Mutating a minibinder against a YokE-like PH domain

Our target is a YokE-like PH domain-containing protein from Pseudomonadota: MFDFKNASKEELEREYKRIAKECGDDTFFTKKELNHLPSALMEMEQVIAFSSGLMDNNTWLIVLTDRRILFLDKGMFFGLKQTAIPINKVNAVSGKTGMILGAIEISDGHATRKIKNVPKATVLHFVNKVQETIPPFHSEVQHLM

Our starting minibinder, the first baseline: MSSRLQVRVEVKDDIVTVTRLDTGERRRYPLPPDGSVTVERRRNVVIVRLELPDGVVFIPIRR

Predicted structure:
């Protein structure tokens, strides 16, 4: 477990590069964006995967953590607008690749967030990681714990 | 924690590889250069959909 919120800048940069390499590309975010990210995280929240894309006419850095899928607006003031889907509220995730740019959809039961213009190298890895991070279905968790 | 269906889907060299992480079982499917892959996870099923020039192939994966 890595302390994303309180790590030194050098430790953060190494950890971010490791994660981005697993995602297939790191060209869609900047050092400024990554330096800002700890301020948007909860204590001991773990960053698992990155992607990016267009949603509702805005471009977002998309961060999968152990607690949520976090969207940080890549506009003039990075992170000024943000939104999130708690990971335990995700009931479907899909990704499409095979084109220049990919797509991801995330459903929370009442709405589906449709993200387009996703770097195609990141699509399947991100969807795989979301699947691996979603808790067991609610009935299984309740009965097992 | 209980075991749950975890499936990794990868595309390399015009091959879709589907791996069940709980068993290590791997299956491979050809994907022509003009095809596309959709992976959907919901509940306890993963559906891999291959969109080919001449049709769509559905590959449901269940526990």
């Amino acid at each position: 477990m890595f302390d994303f919120k309180n790590a030194s800048k050098e430790e953060l940069e190494r950890e971010y590069k490791r994660i981005a390499k697993e995602c297939g590309d790191d060209t869609f975010f900047t050092k400024k964006e990554l330096n800002h990210l700890p301020s948007a995280l909860m204590e001991m929240e773990q960053v698992i995967a990155f992607s990016s894309g267009l949603m509702d006419n805005n471009t977002w850095l998309i961060v999968l953590t152990d607690r949520r899928i976090l969207f940080l607006d890549k506009g003039m003031f990075f992170g000024l607008k943000q939104t999130a889907i708690p990971i335990n509220k995700v009931n479907a995730v899909s990704g499409k690749t095979g084109m220049i740019l990919g797509a991801i959809e995330i459903s929370d039961g009442h709405a589906t967030r449709k993200i387009k213009n996703v770097p195609k190298a990141t699509v399947l890895h991100f969807v795989n990681k979301v699947q691996e991070t979603i808790p067991p279905f609610h009935s299984e968790v309740q009965h097992l714990m | 924690m209980s075991s749950r269906l975890q499936v990794r889907v990868e595309v390399k060299d015009d091959i879709v590889t589907v791996t069940r992480l709980d068993t290590g079982e791997r299956r491979r499917y050809p994907l022509p250069p003009d095809g596309s892959v959709t992976v959907e996870r919901r509940r306890n099923v993963v559906i891999v959909r291959l969109e080919l020039p001449d049709g769509v192939v559905f590959i449901p994966i269940r526990r």

Every structure and every change in binding here is predicted, not measured.

1. We begin by mutating the binder's serine 3 to glutamate and arginine 4 to proline, both in a loop. Ser3 has no steady contact, while Arg4 hydrogen-bonds to the target backbone at Glu132 and Ile134 and rests against Ile134 and Pro136. Predicted binding is likely worse than the baseline's. No reliable pose emerges, possibly because proline cannot donate those hydrogen bonds. We keep the starting design.

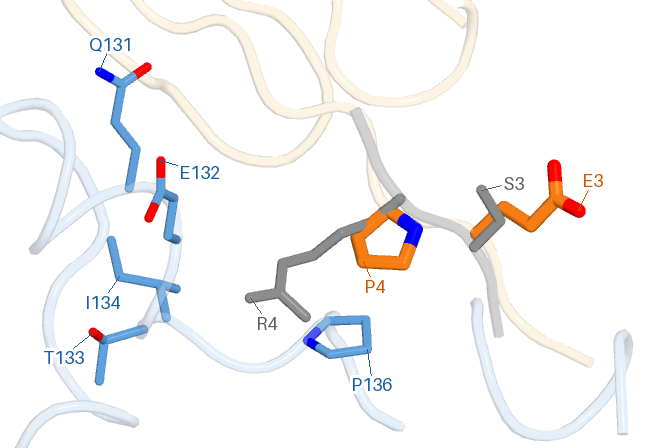
Serine 3 to glutamate and arginine 4 to proline, with old side chains gray, new ones orange, and target residues including Glu132, Ile134 and Pro136 blue. Here and below, any dashes link polar atoms that lie close in one sampled model; the discussion ignores those that don't recur across predictions.

2. Next come arginine 4 to isoleucine and glycine 35 to leucine, the latter at a loop position that grazes the target's Gly98. The thing to know is that this pair weakens the predicted interaction. The binder's placement becomes uncertain. Isoleucine lacks arginine's hydrogen-bonding groups and leucine may strain the loop, so either could be responsible.

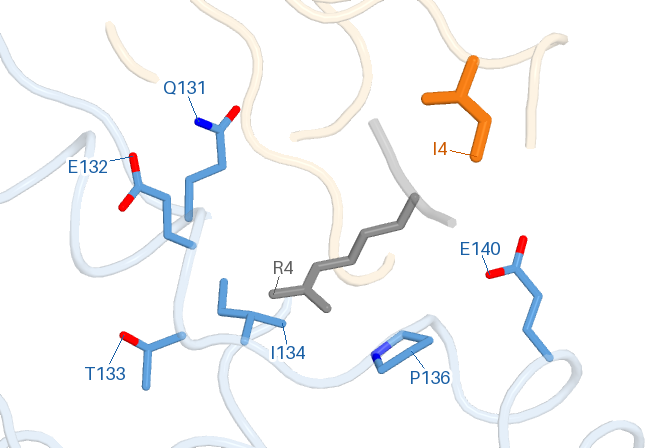
Arginine 4 to isoleucine, overlaid on the earlier pose, near target Glu132, Ile134 and Pro136.

3. Now we take valine 37 to isoleucine and glutamate 51 to asparagine. Val37, on the binder's fourth strand, pairs backbones with the target's Thr97; Glu51, on the fifth, forms a salt bridge with the target's Lys96. The computed outcome for target engagement is a loss. There is no trustworthy pose, but a neutral asparagine cannot keep that salt bridge, which may matter.

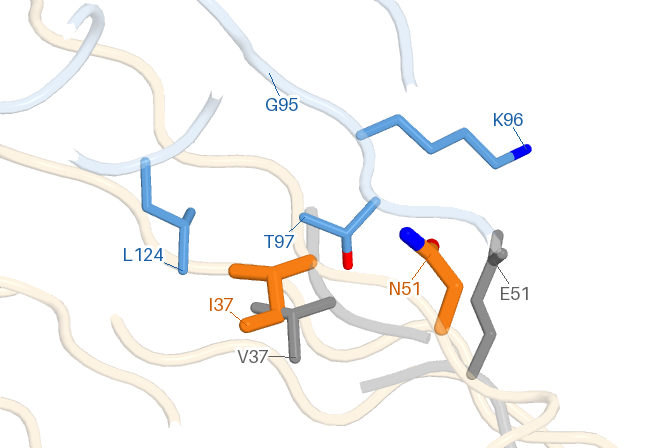
Valine 37 to isoleucine and glutamate 51 to asparagine, near target Lys96, Thr97 and Leu124.

4. Consider serine 36 to threonine with threonine 38 to serine. Between them, these fourth-strand residues brush the target from Gly95 to Gly98. Honestly, the modelled mutant looks like a step backward. It has no dependable pose, and such light contacts don't explain why moving a methyl group should hurt.

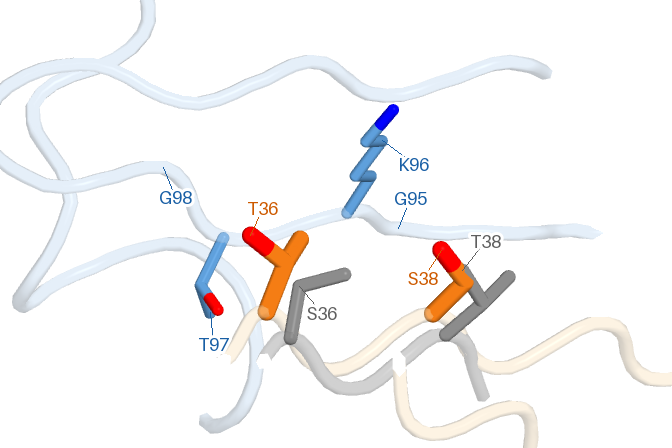
Serine 36 to threonine and threonine 38 to serine, along target Gly95 to Gly98.

5. This round changes arginine 43 to proline and leucine 50 to isoleucine. Arg43 leans from a loop onto the target's Phe137; Leu50, on the fifth strand, has no lasting contact. Predicted binding is likely equal to the baseline's, so neither mutation stays. Pro43 just reaches the target's Asn91. The binder's Gln6 and Arg41 gain packing while several contacts with the target's Asn128 and Glu132 disappear, perhaps an even trade.

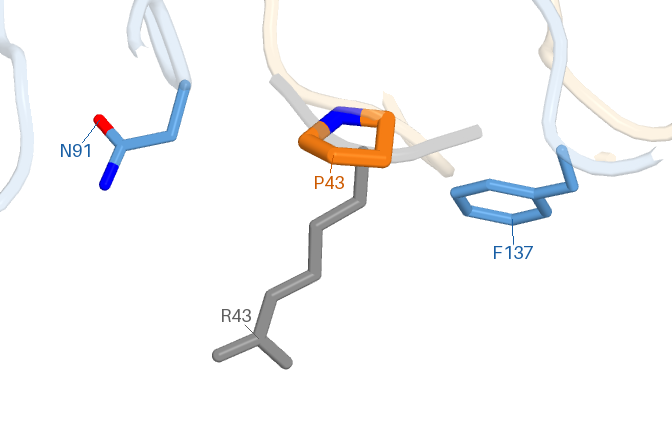
Arginine 43 to proline, with target Asn91 and Phe137.

6. We try asparagine 44 to glutamine and valine 46 to phenylalanine. Asn44 is a loop residue without a steady partner, and Val46, on the fifth strand, skims the target's Gln131. What matters is that the pair is expected to weaken the interaction. The pose is unresolved, so crowding by the larger ring is only a guess.

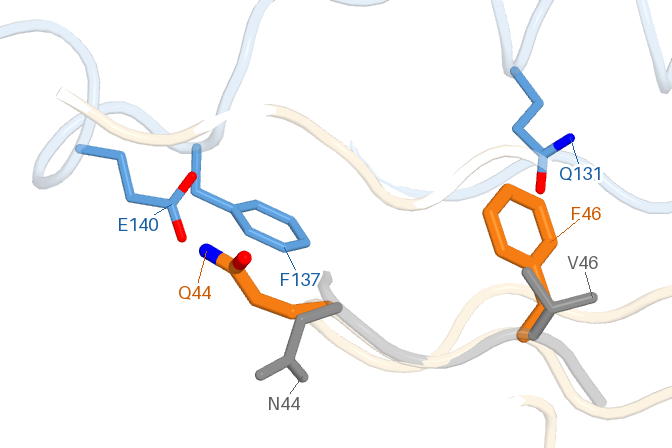
Asparagine 44 to glutamine and valine 46 to phenylalanine, overlaid on the earlier pose, near target Gln131 and Phe137.

7. Next are leucine 5 to glutamine and glutamate 40 to lysine. Leu5, in a loop, lightly touches the target's Gln131, and Glu40, on the fourth strand, lies against the target's Ser94. For engagement, the predicted result is a loss. No convincing pose appears. Reversing a charge may contribute, though Glu40 has no salt bridge with the target to lose.

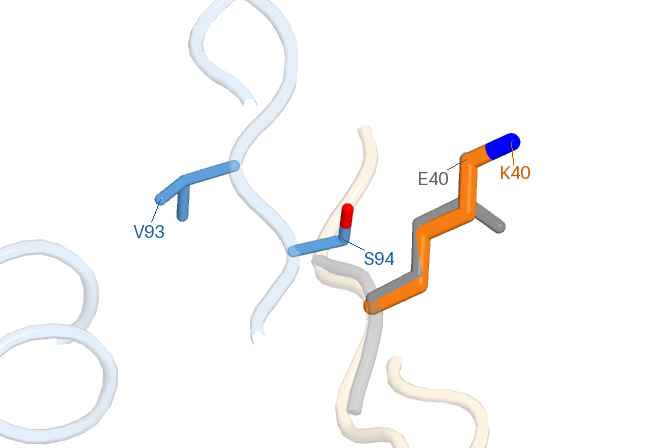
Glutamate 40 to lysine, beside target Val93 and Ser94.

8. Now glutamate 40 to proline comes with glutamate 10 to histidine, at a first-strand position grazing the target's Leu124. Frankly, this mutant looks like a large step backward in the prediction. We cannot place it reliably. Proline lacks a backbone NH and fits strands poorly, so it plausibly distorts the strand that pairs with the target.

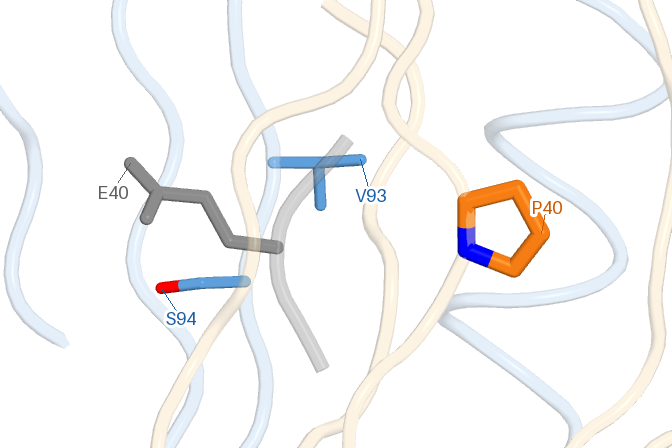
Glutamate 40 to proline, overlaid on the earlier pose, beside target Val93 and Ser94.

9. We combine arginine 4 to valine with glutamate 10 to arginine, revisiting the residues by the target's Ile134 and Leu124, respectively. Computed binding is likely poorer than the baseline's. The pose is again uncertain, and we cannot separate removing one arginine from adding another.

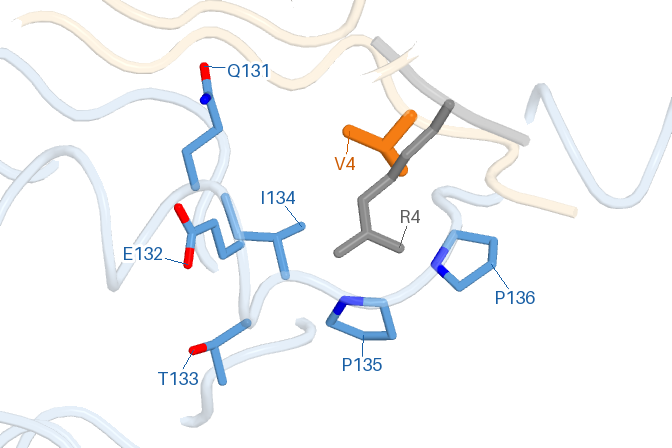
Arginine 4 to valine, near target Gln131 to Pro136.

10. Take arginine 8 to methionine and glutamate 40 to tyrosine. Arg8, on the first strand, rests on the target's Asn128 and forms a salt bridge with its Glu132, though near its like-charged Lys129; Glu40 meets its Ser94. The point here is that the modelled interaction weakens. Met8 only brushes Asn128, Tyr40 covers the target's Ala92 and Ser94, and the binder's Gln6 and Leu21 leave Glu132. Losing the salt bridge and nearby packing probably outweighs what tyrosine adds.

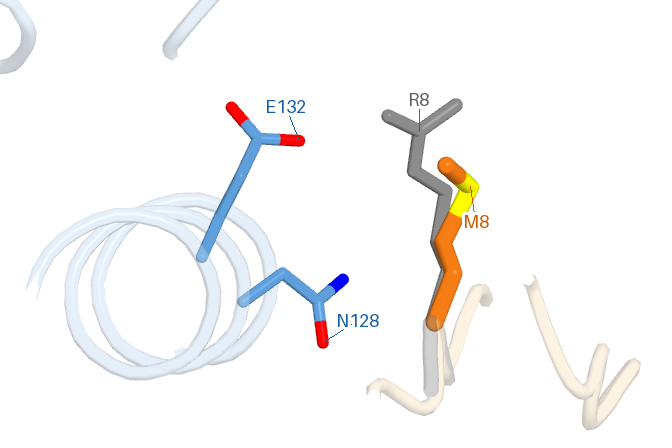
Arginine 8 to methionine, with target Asn128 and Glu132.

11. Here we mutate valine 9 to tyrosine and arginine 41 to valine. On the first strand, Val9's backbone hydrogen-bonds to the target's Asn128. On the fourth, Arg41 pairs backbones with the target's Val93 and lies against its Gln131. The expected effect on engagement is a loss. With no credible pose, contacts cannot tell us which mutation is responsible.

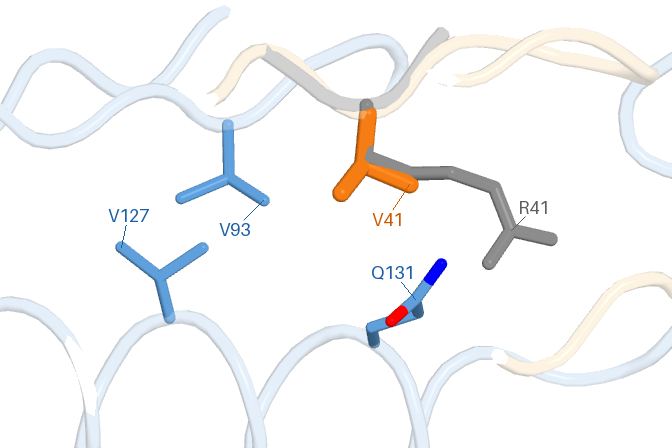
Arginine 41 to valine, with target Val93, Val127 and Gln131.

12. Then come serine 36 to asparagine and valine 39 to proline. Ser36 skims the target's Lys96 to Gly98, while Val39 pairs backbones with the target's Gly95 and presses on its Leu124. Candidly, the computed mutant looks like a major step backward. No firm pose results. Proline cannot donate a backbone hydrogen bond, so broken strand pairing is the likely cause. Our baseline is still the starting design.

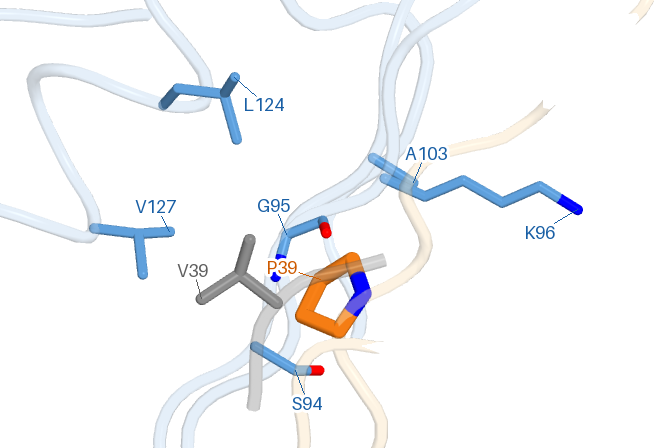
Valine 39 to proline, overlaid on the earlier pose, near target Gly95, Leu124 and Val127.

13. We pair serine 36 to threonine with arginine 41 to histidine. Recall that Ser36 grazes the target around Gly98, and Arg41 meets the target's Val93 and Gln131. Predicted binding is likely far better than the baseline's, and this becomes our new baseline. Thr36 settles against Gly98, while His41 keeps the backbone bond and packs against both Val93 and Gln131. The binder's Val37 reaches the target's Leu124, although Arg4 loses its hydrogen bonds. Closer packing along the fourth strand may explain the gain, but neither mutation can be credited alone.

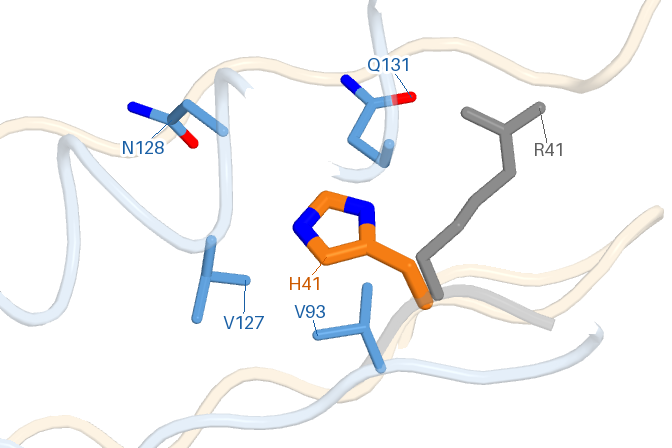
Arginine 41 to histidine, with target Val93, Val127 and Gln131.

14. From there we try arginine 4 to lysine and glutamate 40 to valine. Arg4 now simply rests on the target's Ile134, and Glu40 on its Ser94. The thing to know is that the pair is predicted to weaken the interaction. Lys4 hydrogen-bonds to the target backbone at Glu132, but Val40 has no steady contact. The binder's Thr36 leaves the target's Gly98, and Val37 loses a hydrogen bond to the target's Thr97, suggesting a loosened strand.

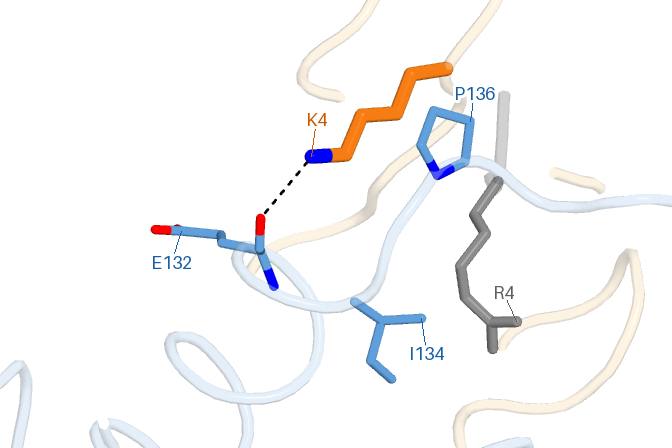
Arginine 4 to lysine, with the old binder overlaid on the new pose, near target Glu132, Ile134 and Pro136.

15. Next are arginine 4 to phenylalanine and valine 9 to tyrosine. Arg4 touches the target's Ile134, while Val9 sits against the target's Leu124 and bonds to its Asn128. The computed outcome for engagement is essentially no change, so the baseline stays. Neither ring finds a steady contact and the binder sits differently, so the tie says little about whether rings suit the original site.

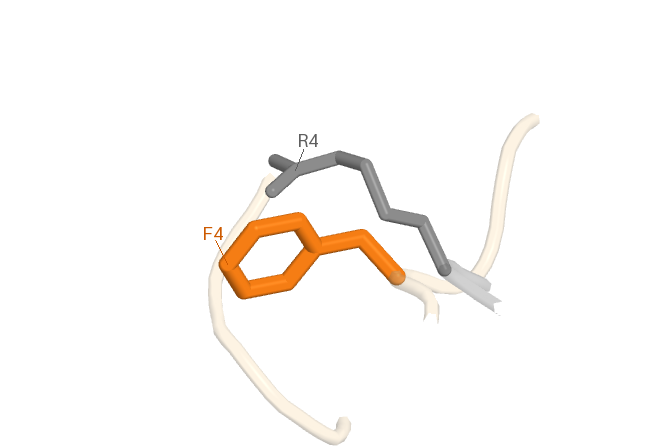
Arginine 4 to phenylalanine, with the old binder overlaid on the new pose and no target residue close enough to draw.

16. Now we change histidine 41 to asparagine and isoleucine 61 to valine. His41 holds the target's Val93 and Gln131; Ile61, on the sixth strand, has no regular contact. Honestly, the modelled mutant looks like a big step backward. Asn41 hydrogen-bonds to Gln131 but loses the packing and the backbone bond to Val93, and Thr36 leaves the target's Gly98. Val61 remains uninvolved, so weaker strand pairing is the likelier explanation.

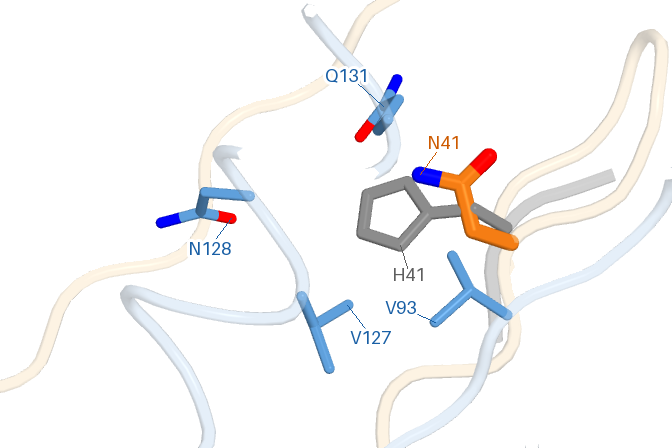
Histidine 41 to asparagine, with target Val93, Val127 and Gln131.

17. This round takes leucine 21 to aspartate and arginine 42 to tyrosine. Leu21, in a loop, lies against the target's Glu132, and Arg42, on the fourth strand, brushes its Asn91 and Ala92. Expected binding is likely below the baseline's. The pose changes, with Tyr42 on the target's Pro135 and Asp21 out of steady contact. Repulsion between aspartate and Glu132 may disfavor the earlier arrangement.

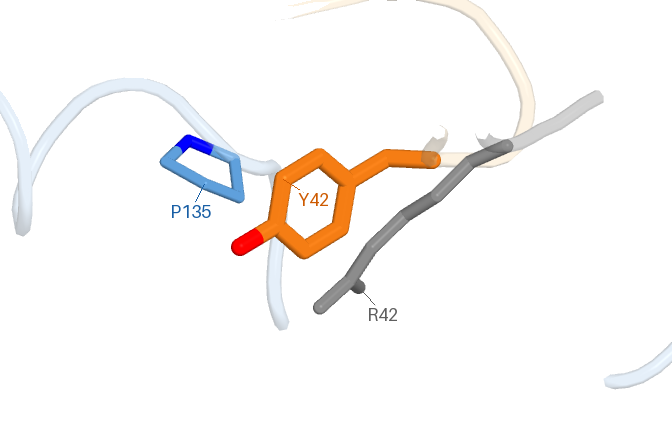
Arginine 42 to tyrosine, with the old binder overlaid on the new pose, beside target Pro135.

18. Consider histidine 41 to arginine with arginine 43 to aspartate. His41 packs against the target's Val93 and Gln131, and Arg43 against its Phe137. What matters is that the predicted interaction weakens sharply. Asp43 gains a backbone bond with the target's Asn91 but gives up Phe137. Arg41 keeps its backbone bond without packing on Val93, and the binder's Thr36 and Val37 both lose contacts. This seems to undo much of the fit gained in round 13.

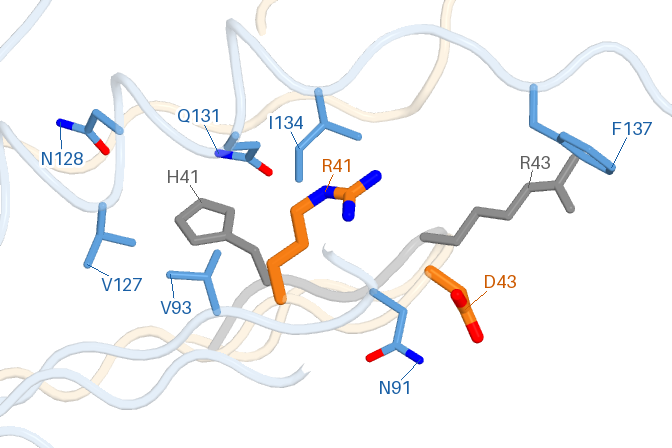
Histidine 41 to arginine and arginine 43 to aspartate, near target Asn91, Val93, Gln131 and Phe137.

19. We mutate serine 2 to leucine and histidine 41 to serine. Ser2, in a loop, just reaches the target's Phe137, while His41 sits on its Val93 and Gln131. The predicted outcome for engagement is a large improvement, and both mutations enter the baseline. Leu2 packs against Phe137, and Ser41 retains the backbone bond to Val93 and contact with Gln131. The binder's Val39 gains the target's Val127, while Val11 leaves the target's Leu124. Covering an aromatic ring with leucine plausibly helps, as may a closer-seated strand, but neither mutation is tested alone.

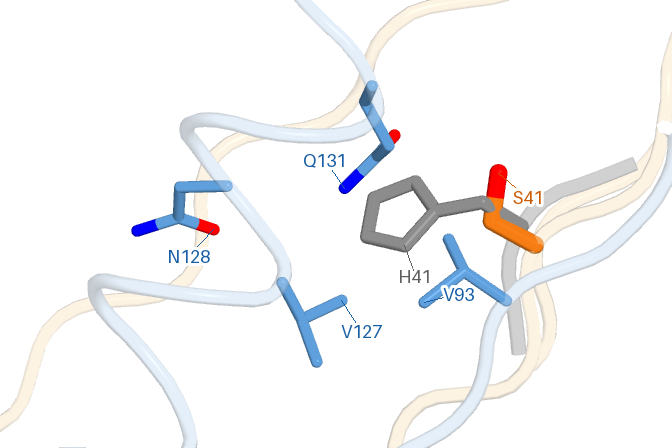
Histidine 41 to serine, with target Val93, Val127 and Gln131.

The best design carries serine 2 to leucine, serine 36 to threonine and arginine 41 to serine. It has a confidently modelled interface and is predicted to bind far better than the start.

Its sequence: MLSRLQVRVEVKDDIVTVTRLDTGERRRYPLPPDGTVTVESRRNVVIVRLELPDGVVFIPIRR

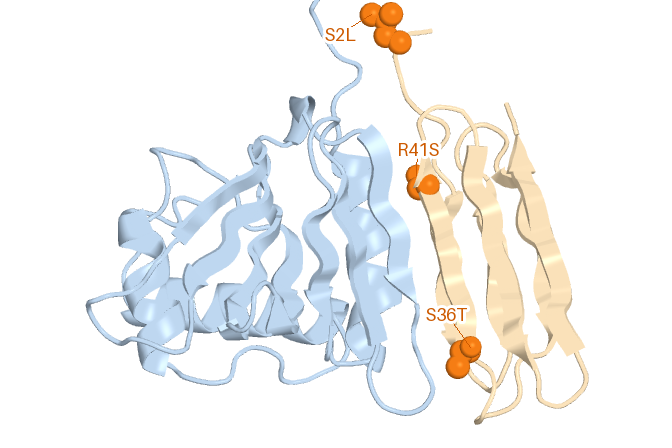
The final complex, with the target pale blue, the binder pale orange, and side chains that differ from the start as orange spheres.

So what does this target want? The predictions favor a binder strand paired with its own: the binder's Val37, Val39 and Ser41 bond through their backbones to the target's Thr97, Gly95 and Val93. The two valines also offer compact hydrophobic side chains to Leu124 and Val127 on the target's helix. At binder position 41, size alone doesn't explain the results. Histidine and serine both appear in improved designs, each keeping the backbone bond and touching the target's Gln131.

Around that strand, the favored design has hydrophobic Leu2 on the target's Phe137 and Thr36 against its Gly98 and Met99, though threonine also appears in a losing pair. The backbones of the binder's Val7 and Val9 bond to the target's Gln131 and Asn128. Charges are complementary, with the binder's Arg8 facing Glu132 and its Glu51 facing Lys96.

The predictions argue strongly against proline at binder positions 39 and 40, and against asparagine at 41. They also disfavor removing either salt bridge, replacing the binder's Glu40, or putting an acid beside the target's Glu132. Because every mutation comes with a partner, each of these single-position lessons remains an inference.